The starting design is a 119-residue nanobody modelled against the omega subunit of DNA-directed RNA polymerase from Limosilactobacillus fermentum. All structures and binding outcomes here are computed, and none is measured.

Target sequence: MILFPSVDKLLERVDSRYSLIMLASKRAHEIDKYRIDKWRAAHPDKAGETVSLEGDKPLLLDHYDSNKSVGMALEEIEAGLVTIDPDQHEDLQD

Starting binder: EVQLVESGGGVVQPGGSLRLSCAASGFAIRGATMYWYRQAAGIERELIASIARDGGTNYVDSVKGRFTISRDNSENTMYLQMNSLRAEDTGLYYCAASTIRGFEMDFYWGQGTLVTVSS

Here is the predicted structure of the unmutated complex.
């Protein structure tokens, strides 16, 4: 259940519910990977090496209301940090 | 090739000011969200400021009122004006950018510029 942000607010940033779901899913996966890799970086004795976060996309906000990666992704989308560029959307025919 | 090159770091006394620059190449920053992250010794890299494509800015509480993020799209350069610097501001400052093509976000890091605040 998504308590924040509202679907109507999210659709101001993204042009369809389908596009919203796809964008949120992709971003949530990136957030999940980052959170796992961050834990490994904080526990180098268990990882056996220093874990680099260079290949990871980081969190894009300083505070989240949700503790679930999908909710966090939606918060980033509402903030305009993760979206489909309107100009790029028109270039999808490429 | 995408590159982000930070400059302007250095040693400064508490209460002083520095202006960091981030020159971008390989993409136009007009279409990107730009970020500053900071990493102090023994601490994970943390977001401190961002500026969205529409010009909206965000700051963490510890820098609000002291730091200003800005961009100059014609120079393809982002800036961080840091005023009233404190010892706790010491660290590596990384420029970063996110670009979007369709549904794909690409994220780029600079190499970092060192800021040392000490008396």
């Amino acid at each position: 259940m998504i308590l924040f942000p509202s679907v109507d607010k999210l659709l101001e940033r993204v042009d369809s519910r389908y596009s919203l779901i796809m964008l949120a899913s992709k971003r949530a996966h990136e957030i999940d990977k980052y959170r796992i890799d961050k834990w490994r970086a904080a526990h180098p004795d268990k990882a056996g090496e220093t874990v680099s976060l260079e290949g990871d996309k980081p969190l894009l906000l300083d505070h989240y209301d949700s503790n679930k990666s999908v909710g966090m992704a939606l918060e980033e989308i509402e903030a305009g940090l993760v979206t489909i560029d309107p100009d790029q959307h028109e270039d999808l025919q490429d | 090739e995408v590159q982000l090159v930070e400059s302007g770091g250095g040693v400064v006394q508490p209460g002083g000011s520095l202006r960091l620059s981030c020159a971008a190449s390989g993409f136009a920053i007009r279409g990107a969200t730009m970020y500053w992250y900071r990493q102090a010794a023994g601490i994970e890299r943390e977001l401190i400021a961002s500026i969205a494509r529409d010009g909206g800015t965000n700051y963490v509480d510890s820098v609000k009122g002291r730091f200003t993020i800005s961009r100059d799209n014609s120079e393809n350069t982002m800036y961080l004006q840091m005023n009233s610097l404190r010892a706790e501001d010491t660290g590596l400052y990384y420029c970063a950018a996110s670009t979007i093509r369709g549904f794909e976000m690409d994220f780029y890091w600079g190499q970092g510029t060192l800021v040392t605040v000490s008396s």

Residues are numbered sequentially along each chain, without an antibody scheme. The binder's CDR3 lays F103 against target S19, M22, K26 and I84, and M105 against target R27, K57 and L60. Binder Y35, Y37, L47, F107 and W109 line the target loop from P58 to L61, while binder T33 and I100 meet a second loop, L81 to T83. Salt bridges join binder E44, R53 and E104 to target K38, D85 and K26, respectively. This design is the first baseline, and an edit is carried forward only if it improves the prediction.

The first edit, Y35D in CDR1, replaces a ring that rests on target L60. Its predicted effect on binding is a reduction. The variant has no reliable placement on the target, plausibly because a short, charged aspartate is a poor partner for leucine.

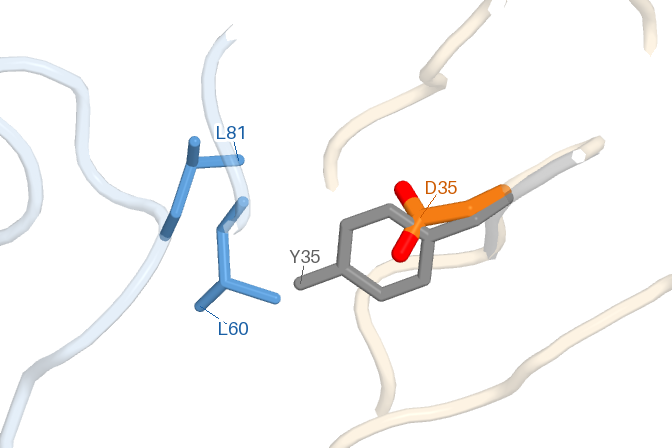
Y35D laid onto the earlier design's pose near target L60 and L81, with the old side chain gray, the new one orange and target residues blue. Dashes in these pictures mark polar contacts in a single prediction; only those that persist from model to model count as bonds in the text.

R101H changes a CDR3 arginine that only grazes target Q88. The computed result is parity with the baseline. Histidine lies against target D94, apparently trading one peripheral contact for another.

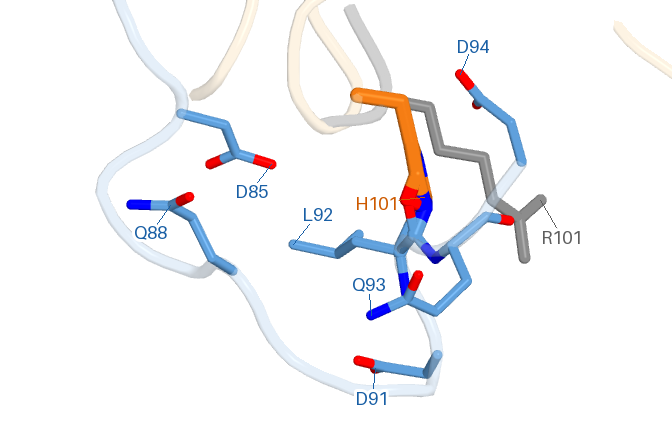
R101H with target D85, Q88 and D91 to D94.

M105N alters the methionine that touches target R27, K57 and L60 and makes a backbone hydrogen bond to K57. Predicted affinity decreases, and no clear binding arrangement emerges. The shorter, polar asparagine probably cannot cover the leucine and the hydrocarbon stems of the two basic residues.

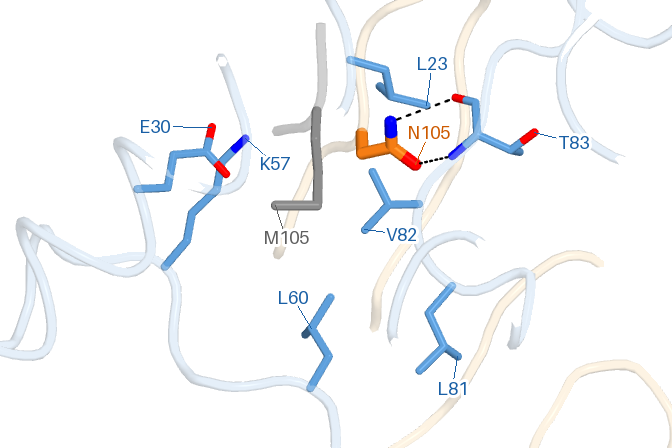
M105N with target residues including E30, K57 and L60.

N58P removes a CDR2 asparagine that hydrogen bonds to target D62. Under this edit, modelled affinity hardly moves. Proline finds no lasting partner, and binder Y37 loses its packing against target P58. The bond to D62 therefore seems dispensable.

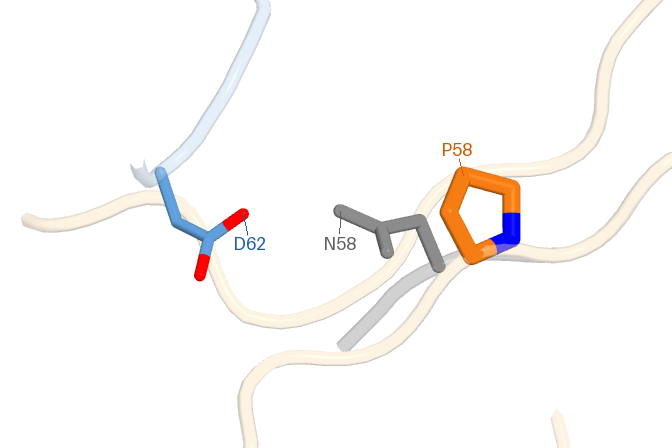
N58P beside target D62.

M105L puts leucine where methionine meets target R27, K57 and L60. Judged against the baseline, the predicted effect is weaker binding. The binder's position becomes uncertain, which suggests that hydrophobicity is insufficient and that the site favors methionine's long, unbranched shape.

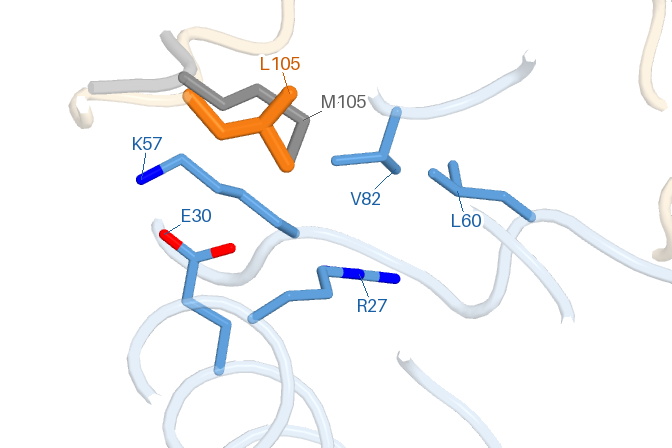
M105L with target R27, E30, K57, L60 and V82.

The next design pairs D54E, at a CDR2 position with no steady partner, with F103S, which removes the ring lying against target S19, M22, K26 and I84. The result is a loss of predicted binding, with no dependable model of the complex. The missing ring is the likelier cause, though this design cannot separate the edits.

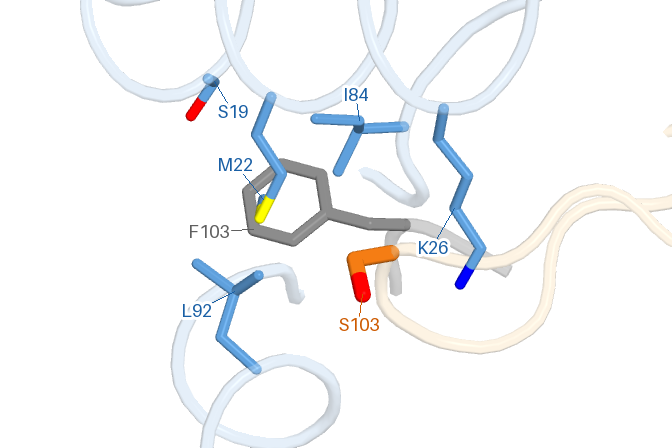
F103S with target S19, M22, K26, I84 and L92.

F103D alone exchanges that same ring for a carboxylate. Expected affinity falls below the baseline, and the binder cannot be placed with confidence. Any attraction to target K26 presumably fails to repay the lost packing against M22 and I84.

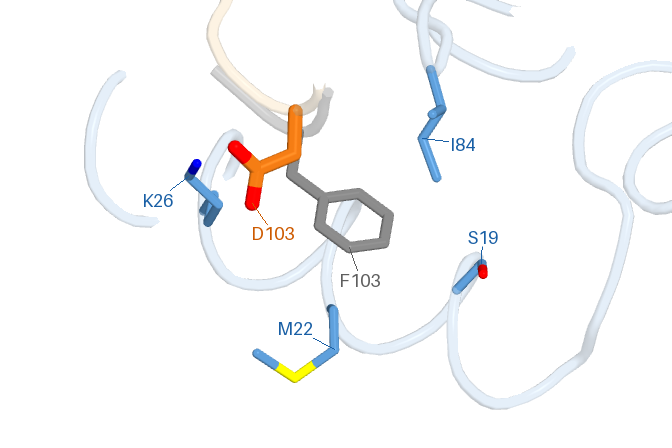
F103D with target S19, M22, K26 and I84.

F103Y adds a hydroxyl to the ring among target S19, M22, K26 and I84. Predicted affinity stays about level, so phenylalanine remains. Tyrosine hydrogen bonds to target S19 and rests on M22, L23 and I84. Keeping the aromatic ring appears to preserve the fit, while the added bond brings no evident advantage.

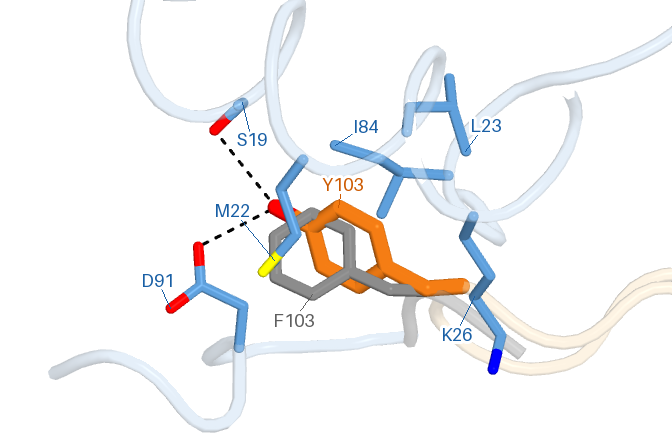
F103Y with target S19, M22, L23, K26, I84 and D91.

M105Y substitutes an aromatic ring for the flexible chain touching target R27, K57 and L60. The effect on computed binding is a reduction, and the bound geometry is unresolved. Taken with asparagine and leucine, tyrosine suggests that this site needs a slender, adaptable nonpolar chain.

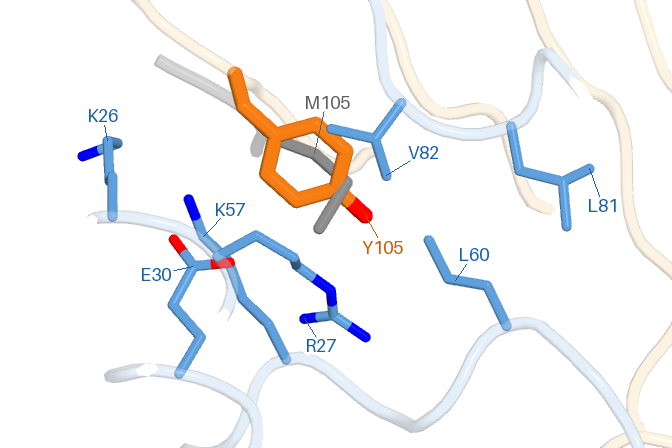
M105Y with target residues including R27, E30, K57 and L60.

D54E, now by itself, lengthens the CDR2 aspartate that has no regular contact. The prediction is parity with the baseline. Glutamate just brushes target G80, and binder Y37 no longer packs against target P58. This points to F103S as the source of the earlier paired loss.

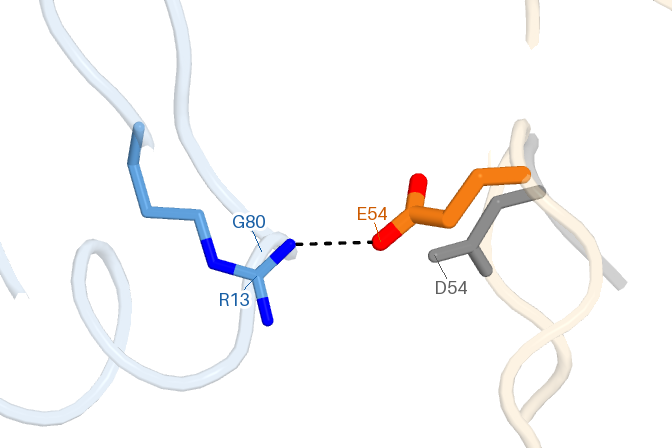
D54E with target R13 and G80.

F103Q offers an amide in place of the ring that contacts target S19, M22, K26 and I84. Modelled affinity decreases, and no convincing pose is found. Glutamine has more reach than serine or aspartate, but it lacks the broad nonpolar face this patch seems to need.

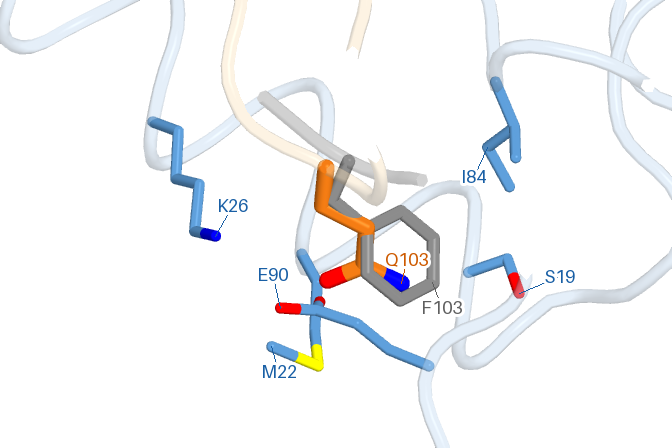
F103Q with target S19, M22, K26, I84 and E90.

R101F and F103P together change the arginine skimming target Q88 and the ring seated on S19, M22, K26 and I84. Under this pair, predicted affinity moves downward, and the new contacts cannot be assigned reliably. Proline removes the ring and may distort CDR3, and a phenylalanine two positions away evidently does not compensate, although neither edit is tested alone.

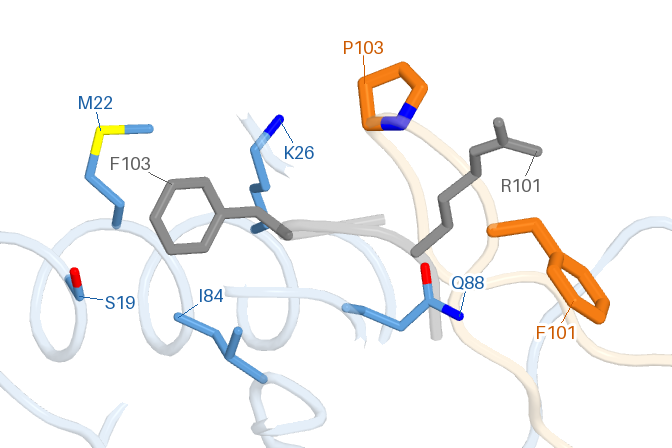
R101F and F103P laid onto the earlier design's pose, with target S19, M22, K26, I84 and Q88.

N58R replaces the asparagine bonded to target D62 with a long, basic side chain. The predicted effect is an improvement, and this design becomes the baseline. Arginine lies against target L61, while binder I100 loses contact with target V82. No salt bridge to D62 appears, so the gain may come from packing that neither asparagine nor proline supplies.

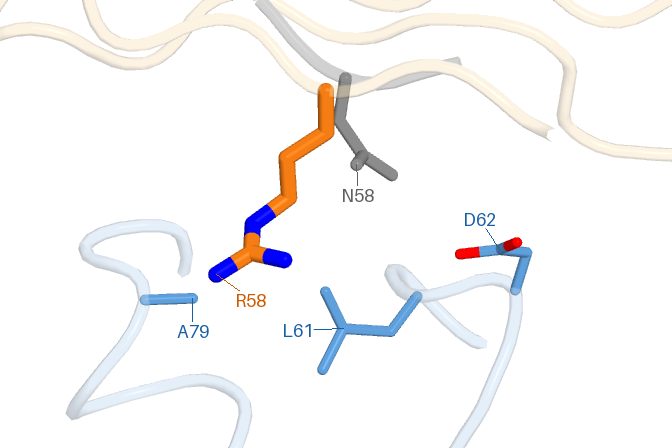
N58R with target L61, D62 and A79.

Y35F takes the hydroxyl off the ring resting on target L60. The result is a gain in computed binding, and the edit is kept. Phenylalanine still meets L60, but other contacts shift: binder T33 gains a hydrogen bond to the backbone of target L81, binder I100 and F103 reach target L23 and Y18 respectively, and binder M105 leaves L60. A wholly nonpolar ring probably suits the leucine better, though these adjustments may also contribute.

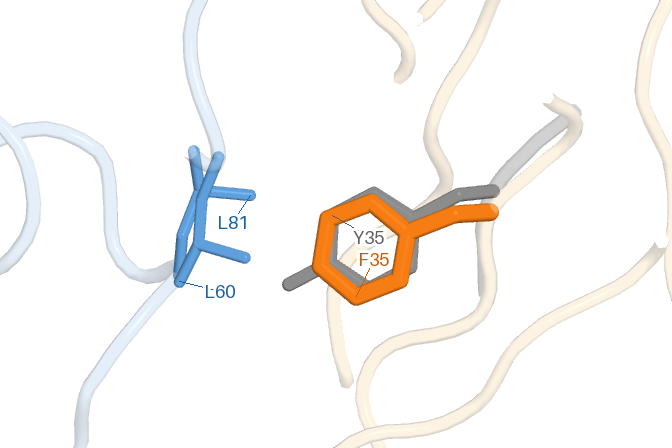
Y35F with target L60 and L81.

T33V changes the CDR1 threonine that both touches target L81 and hydrogen bonds to its backbone. Predicted affinity increases, and valine joins the baseline. It keeps the packing and gives up the bond. Since the two side chains are similar in shape, the likely explanation is that a methyl group serves better than a hydroxyl beside this leucine.

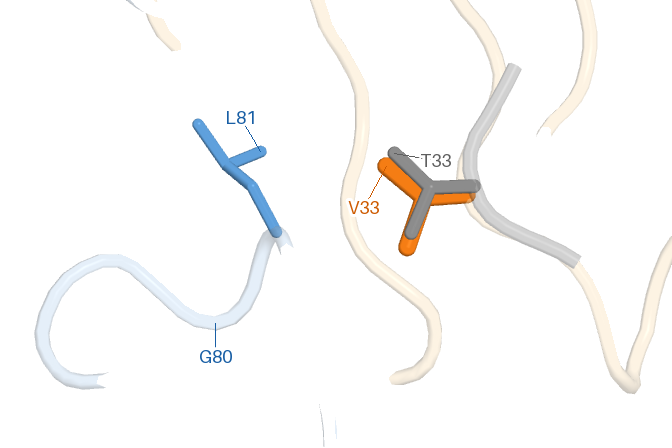
T33V with target G80 and L81.

I100S and E104D shorten two CDR3 side chains. In the current baseline, the isoleucine contacts target L23, V82 and T83, while the glutamate pairs with target K26 but sits near the like charge of E30. Modelled affinity moves upward, and both edits are retained. Serine hydrogen bonds to the side chain and backbone of target T83 and touches I84. Aspartate keeps the salt bridge, packs against K26 and no longer crowds E30. New hydrogen bonds, reduced repulsion or both could account for the gain.

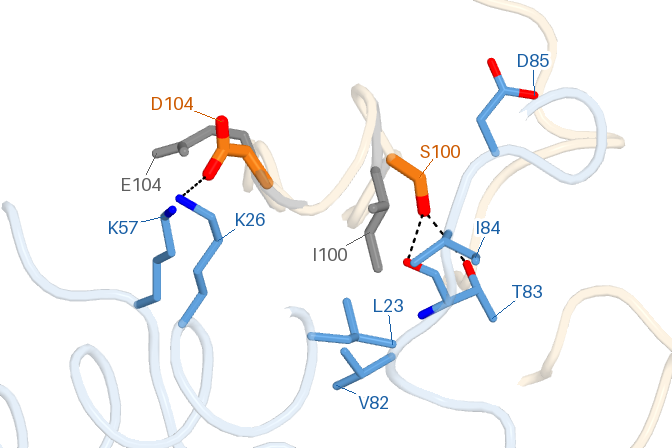
I100S and E104D with target residues including L23, K26, V82, T83 and I84.

F35N and R58N put asparagines in place of the side chains covering target L60 and L61. The predicted effect is reduced binding, so the baseline stands. Binder N35 has no stable contact, and N58 only skims target L61 and D62. Uncovering the adjacent leucines is a plausible cause, though each edit's share is unknown.

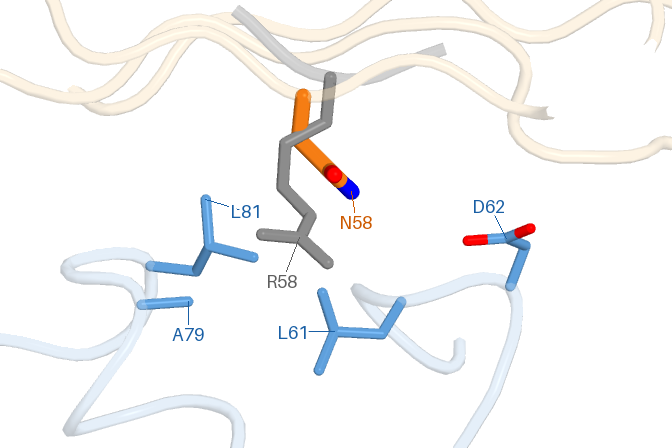
R58N with target L61, D62, A79 and L81.

F103Y returns on the updated baseline, where phenylalanine still meets target S19, M22, K26 and I84. The computed result is parity, and the edit is not kept. Tyrosine holds those contacts, adds target L23 and hydrogen bonds to S19. As before, the bond may merely repay the cost of taking a hydroxyl out of water.

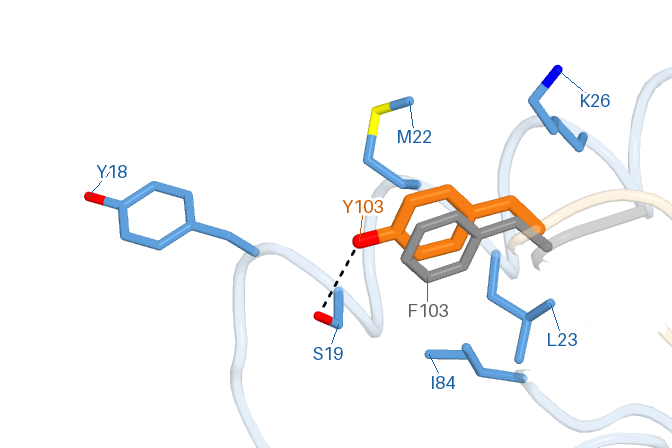
F103Y with target Y18, S19, M22, L23, K26 and I84.

The best design carries T33V, Y35F, N58R, I100S and E104D. It ranks far above the start in predicted binding, and its interface is modelled with confidence.

Final binder: EVQLVESGGGVVQPGGSLRLSCAASGFAIRGAVMFWYRQAAGIERELIASIARDGGTRYVDSVKGRFTISRDNSENTMYLQMNSLRAEDTGLYYCAASTSRGFDMDFYWGQGTLVTVSS

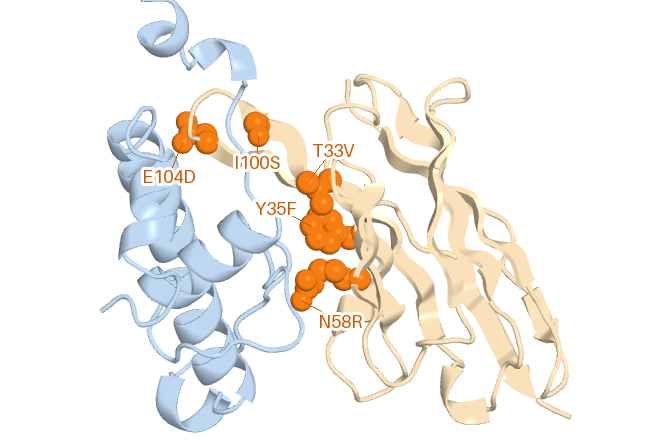
The whole final complex, with the target pale blue, the binder pale orange and the side chains that differ from the start as orange spheres.

The predictions favor a binder that covers this target's loop leucines with nonpolar surface: valine at binder position 33 against L81, phenylalanine at 35 against L60, and arginine's long side chain at 58 against L61. Binder Y37, L47, F107 and W109 also line the target's P58 to L61 loop, though no edit tests them. In CDR3, the predictions call for an aromatic ring at 103, either phenylalanine or tyrosine, and for methionine at 105. They also favor, as a pair, serine at 100 bonded to target T83 and aspartate at 104 bridged to target K26.

The edits tried singly at binder positions 54 and 101 make little predicted difference. The changes to avoid are short polar or charged residues at 35, loss of the ring at 103, and polar, branched or aromatic replacements at 105. An extra hydrogen bond is no assurance of stronger predicted binding on this surface, where the shape and nonpolar fit of a side chain often appear to count for more.